# A nanobody against a charged, helical surface

How does a protein grip a surface crowded with glutamate, lysine and arginine? These side chains are comfortable in water, and burying their charges costs energy unless the binder supplies polar partners. That is the problem posed by a helical site on our target, a nucleotidyltransferase substrate binding protein from Clostridium.

Here is the target: MGKRLGEKVSDFVKALARLDEALKKDITDDIIIDGIIQRFEFTFEQSWKVMKSYLEEQGIIDEEISPRSTIKIAYKHKIIVDGEIWIEMMLDRNRTSHMHDETIGRNIVERIRKSYIAEFNNLKAFLQTY

And here is the starting nanobody: EVQLVESGGGLVQAGGFLRLSCELRGSTFSTFAMAWFRQAPGKEREFVAGMTEGTEYAEFVKGRFTISRDNAKSTVYLQMSSLKPEDTAIYFCARLSLLGDDPPPGAVLYWGRGTQVTVSS

Every structure and effect we discuss comes from computationally predicting the complex and scoring its interface, with nothing measured. Numbering is sequential along each chain, without an antibody scheme. Each round makes substitutions in the running best nanobody, and we keep them only if the variant scores above it.

## The loops facing target E84, E88 and L91

Round one is F32L+S97H+L98D. Binder F32 rests on target L91 and R95, and S97 hydrogen-bonds to target E84. Binder L98 lies against target I87, E88 and L91, its backbone bonding to E84. The variant scores far below the start. It has no reliable placement, perhaps partly because aspartate brings negative charge toward two glutamates.

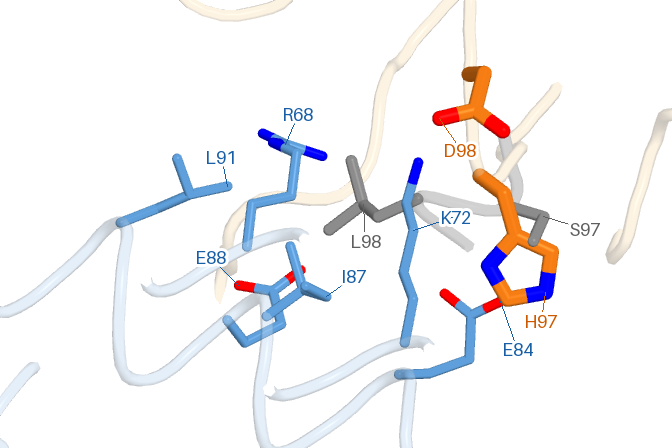
L98D and S97H are laid onto the earlier pose, with old side chains gray, new ones orange, and target residues including E84 and E88 blue. Dashes in these pictures mark polar contacts in a single prediction; the discussion ignores those that don't recur across predictions.

Round two, F29P+F32Y+L98F, revisits binder F32 and L98 and adds F29, which touches target E88. Predicted binding weakens greatly, and the complex is uncertain. Proline may distort CDR1, or the larger rings may fit poorly.

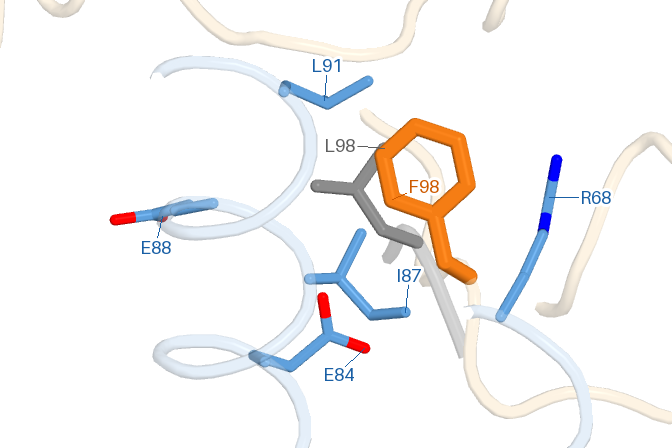
L98F appears with target I87, E88 and L91.

Round three, F32N+R95Y, replaces the ring on target L91 and the binder's own R95, which forms a salt bridge with target E88. It scores far below the start. No dependable pose emerges, plausibly because a nonpolar contact and a charge pair go together.

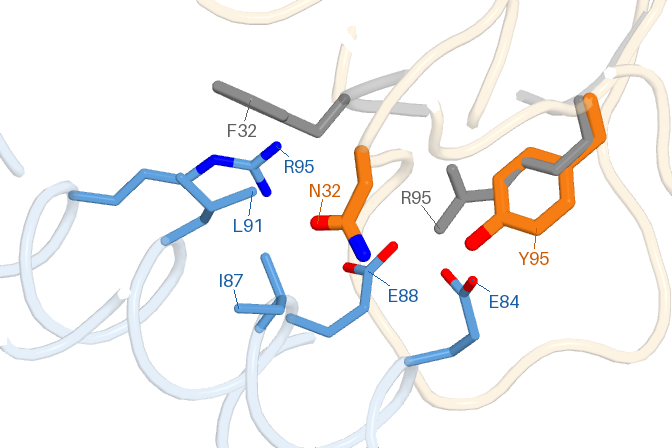
F32N+R95Y is overlaid on the earlier pose, near target E88 and L91.

Round four brings T28Y+S30T+A107N. Binder T28 touches target K114 and hydrogen-bonds to S115; binder S30 bonds to target E88, while A107 has no lasting contact. This scores above the start and becomes the running best. Y28 lies against target R111 and K114. T30 adds a backbone bond to target E88 and packing against E88 and R111, although binder F29 loses its contact. The fuller packing may explain the gain.

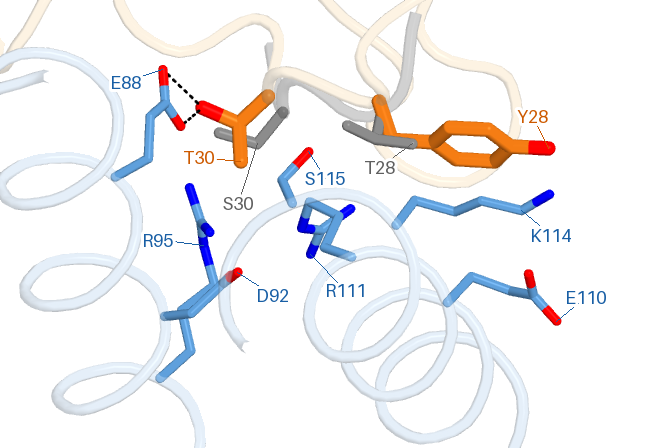
S30T and T28Y face target E88, R111 and K114.

Round five is S97G+G100V, in CDR3. S97 bonds to target E84, and G100 has no regular partner. The pair is predicted to weaken binding sharply. Without a trustworthy pose, we can only suspect that relocating a glycine changes the loop's shape.

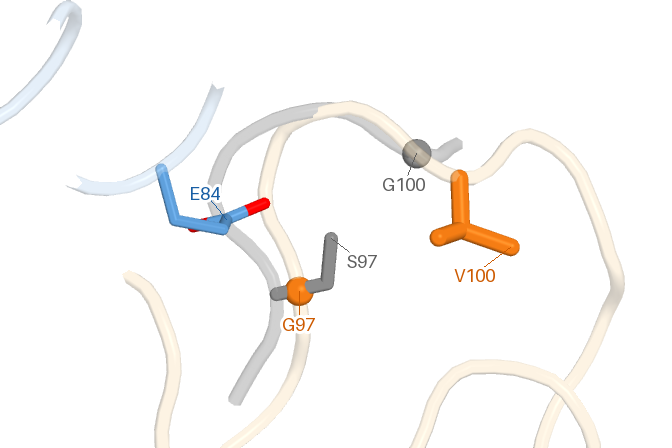
S97G+G100V is shown beside target E84.

## CDR1 and the target helix from N107 to S115

Round six tries S27L+Y28M+R95K. Binder S27 has no stable contact, Y28 meets target R111 and K114, and binder R95 pairs with target E88. The result scores above the running best, so all three carry forward. L27 reaches target N107 and E110, M28 makes only glancing contacts, and K95 keeps the bridge. Binder F29 regains target E88, and framework A72 engages target T103 and N107. The broader footprint probably helps.

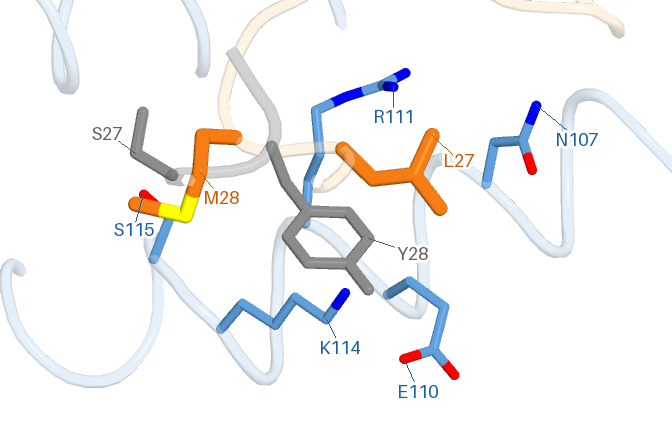
Y28M and S27L appear with target N107, E110 and K114.

Round seven is L27F+T30F+D101R. L27 sits against target N107 and E110, T30 bonds to target E88, and D101 grazes target K72. Predicted binding falls steeply. F27 disengages, as does binder A72. F30 meets target R95 and R111 but loses the E88 bonds, and R101 puts positive charge beside target K72. Any of these could hurt.

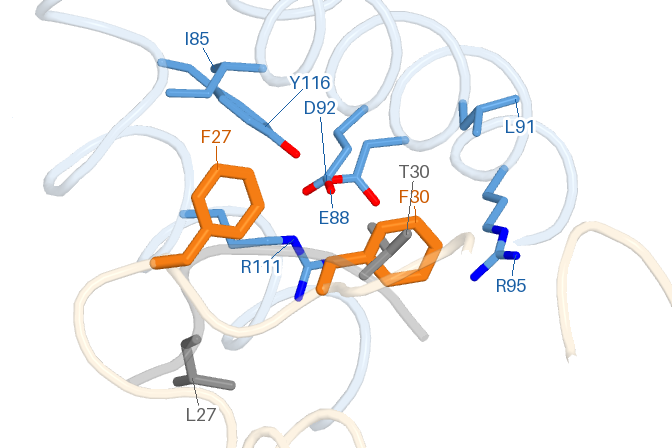
T30F and L27F are drawn with target E88, R95 and R111.

In round eight, M28I+F29Y+K95R, the outgoing M28 brushes target I85, R111, K114 and S115. F29 covers target I85 and E88, and K95 bridges to that glutamate. The variant scores below the running best. The bridge survives, but Y29 loses target I85 and binder A72 loses its contacts, which may account for the drop.

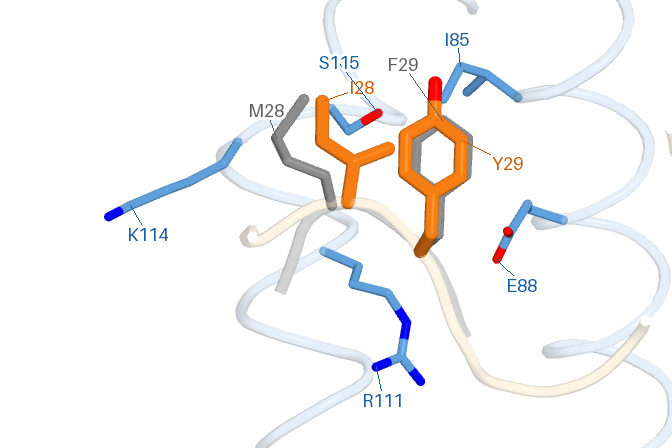
M28I and F29Y sit near target I85, E88 and R111.

Round nine, G26A+M28A+F29Y, changes the same two CDR1 residues plus G26, whose backbone bonds to target K114. It is predicted to weaken binding. A28 makes faint contacts, Y29 keeps both partners, and L27 gains target K114. The cost may lie in losing the backbone bond and binder L98's contact with target L91.

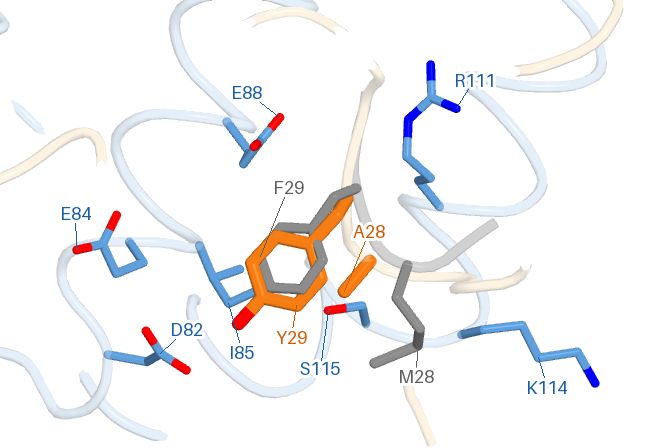
F29Y and M28A are shown with target I85, E88 and S115.

Round ten, M28Y+S97G, replaces the loosely placed methionine and the serine bonded to target E84. It scores above the running best, and we keep both. Y28 leans on target K114. G97 only skims target E84, but binder L99 gains a backbone bond there and trades its bond to target K72 for packing. Glycine may let CDR3 resettle, which would point to G100V as the trouble in round five.

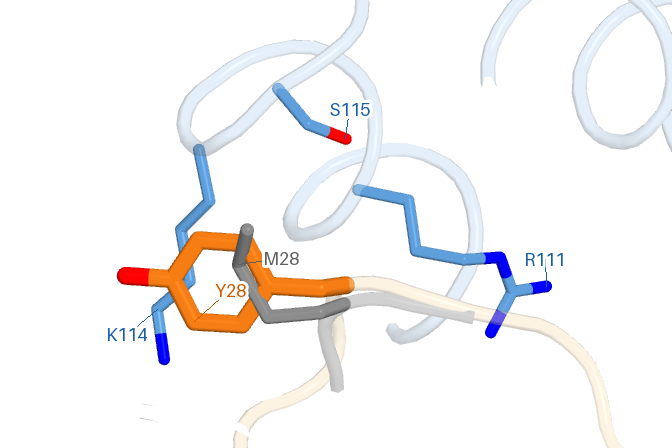
M28Y appears beside target R111, K114 and S115.

Round eleven is F29Y+K95R. Both old residues meet target E88, and F29 also touches target I85. This scores far below the running best. The new side chains preserve those contacts, while binder L98 loses a backbone bond to target R68. The contacts hardly explain so large a fall.

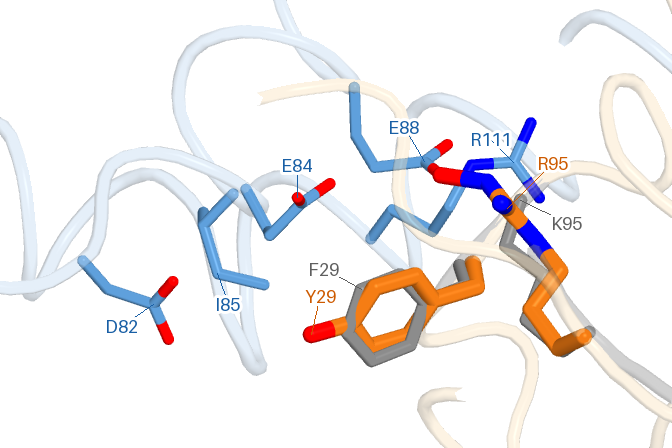
F29Y+K95R is drawn with target I85 and E88.

Round twelve, L27V+T30I, alters the leucine against target N107 and E110 and the threonine bonded to target E88. Binding is predicted to be much weaker. V27 loses touch, I30 meets target E88 without hydrogen bonds, and binder G26 and A72 lose backbone bonds. The missing hydroxyl is a likely contributor.

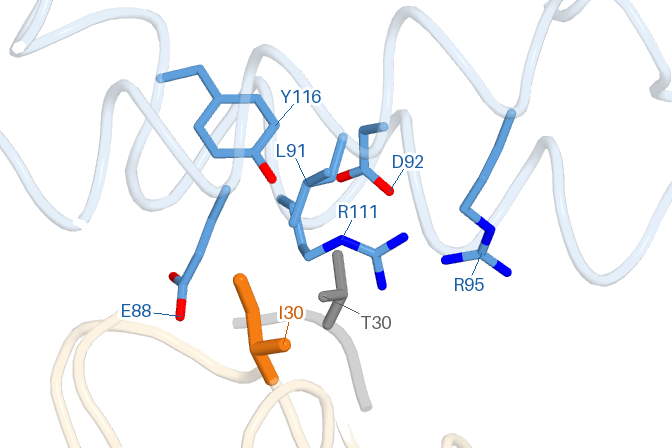
T30I faces target E88, D92 and R111.

## CDR3 near target K72, and the surrounding loops

Round thirteen is Y28I+L98P. Y28 contacts target K114, and the L98 backbone bonds to target R68 and E84. The variant scores far below the running best, with no convincing pose. Proline lacks an amide hydrogen and restricts the backbone, so it may disrupt that bonding.

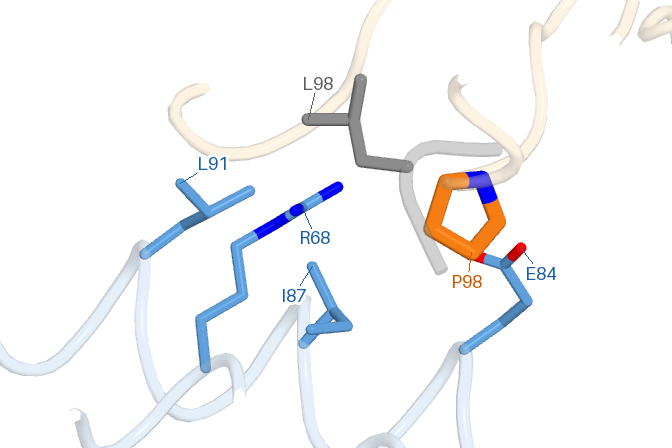
L98P is laid onto the earlier pose, beside target R68 and E84.

Round fourteen tries G97V+L99I+D101S. G97 skims target E84, L99 nestles among target K72, Y75, G83 and E84, and D101 forms a salt bridge with target K72. Predicted binding weakens greatly. V97 and I99 keep similar contacts, so suspicion falls on the lost bridge, and on binder L109 parting from target E84.

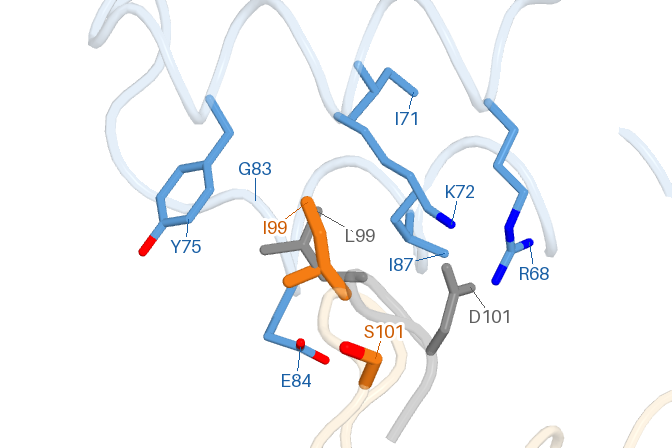
L99I and D101S appear with target K72, Y75 and E84.

Round fifteen, G97N+L99Q+L109S, changes three binder residues that all border target E84. It scores far below the running best. The nanobody cannot be placed reliably, perhaps because polar side chains replace the packing of both leucines.

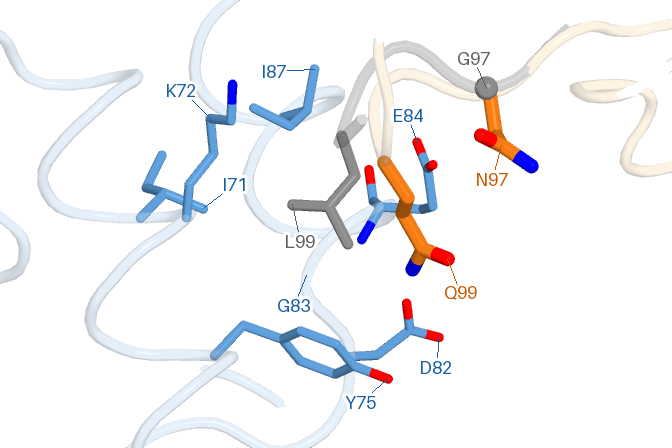
L99Q and G97N are overlaid on the earlier pose, near target Y75 and E84.

Round sixteen is G26H+T55A+G106S. Only G26 has a steady contact, its backbone bond to target K114. The combination is predicted to strengthen binding, and it is kept. None of the new residues holds the target. Y28 spreads onto target E110 and R111, while L27 loses its contacts and F29 leaves target I85. The benefit may be indirect, and the contacts leave its cause open.

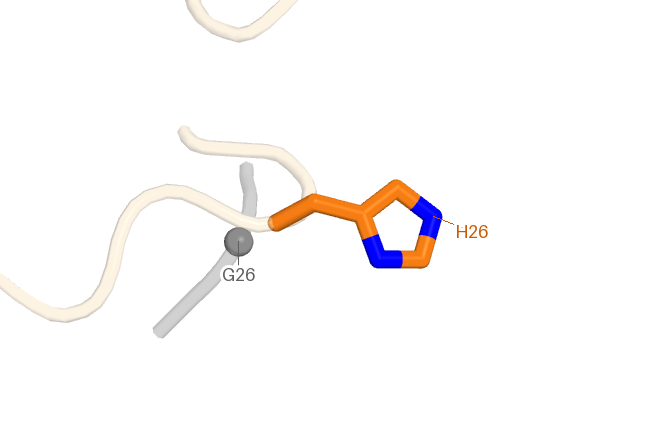
G26H is shown with no target residue near enough to draw.

## The whole interface

That variant is the overall best, scoring far above the start with a confidently predicted interface. It carries G26H+S27L+T28Y+S30T+T55A+R95K+S97G+G106S+A107N.

Its sequence is: EVQLVESGGGLVQAGGFLRLSCELRHLYFTTFAMAWFRQAPGKEREFVAGMTEGAEYAEFVKGRFTISRDNAKSTVYLQMSSLKPEDTAIYFCAKLGLLGDDPPPSNVLYWGRGTQVTVSS

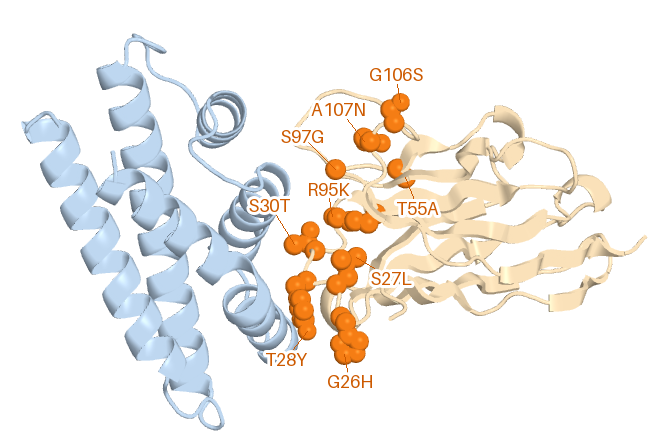
The final complex shows the target in pale blue, the binder in pale orange, and side chains changed from the start as orange spheres.

So what does this target want? Substitutions always come in groups here, so individual preferences are inferences. Around target E88, the predictions favor a small hydroxyl side chain at binder position 30, lysine at 95 and phenylalanine at 29, with binder F32 covering target L91. Around target E84, they favor backbone hydrogen bonds from binder L98 and L99, leucine packing from 99 and 109, and glycine at 97. At the edges, they favor acidic binder D101 opposite target K72, aromatic Y28 across target E110, R111 and K114, and small framework A72 against target T103 and N107.

They disfavor combinations that remove the hydroxyl at binder 30 or the acid at 101, replace F32 or L98, put tyrosine at 29, or make 99 and 109 polar.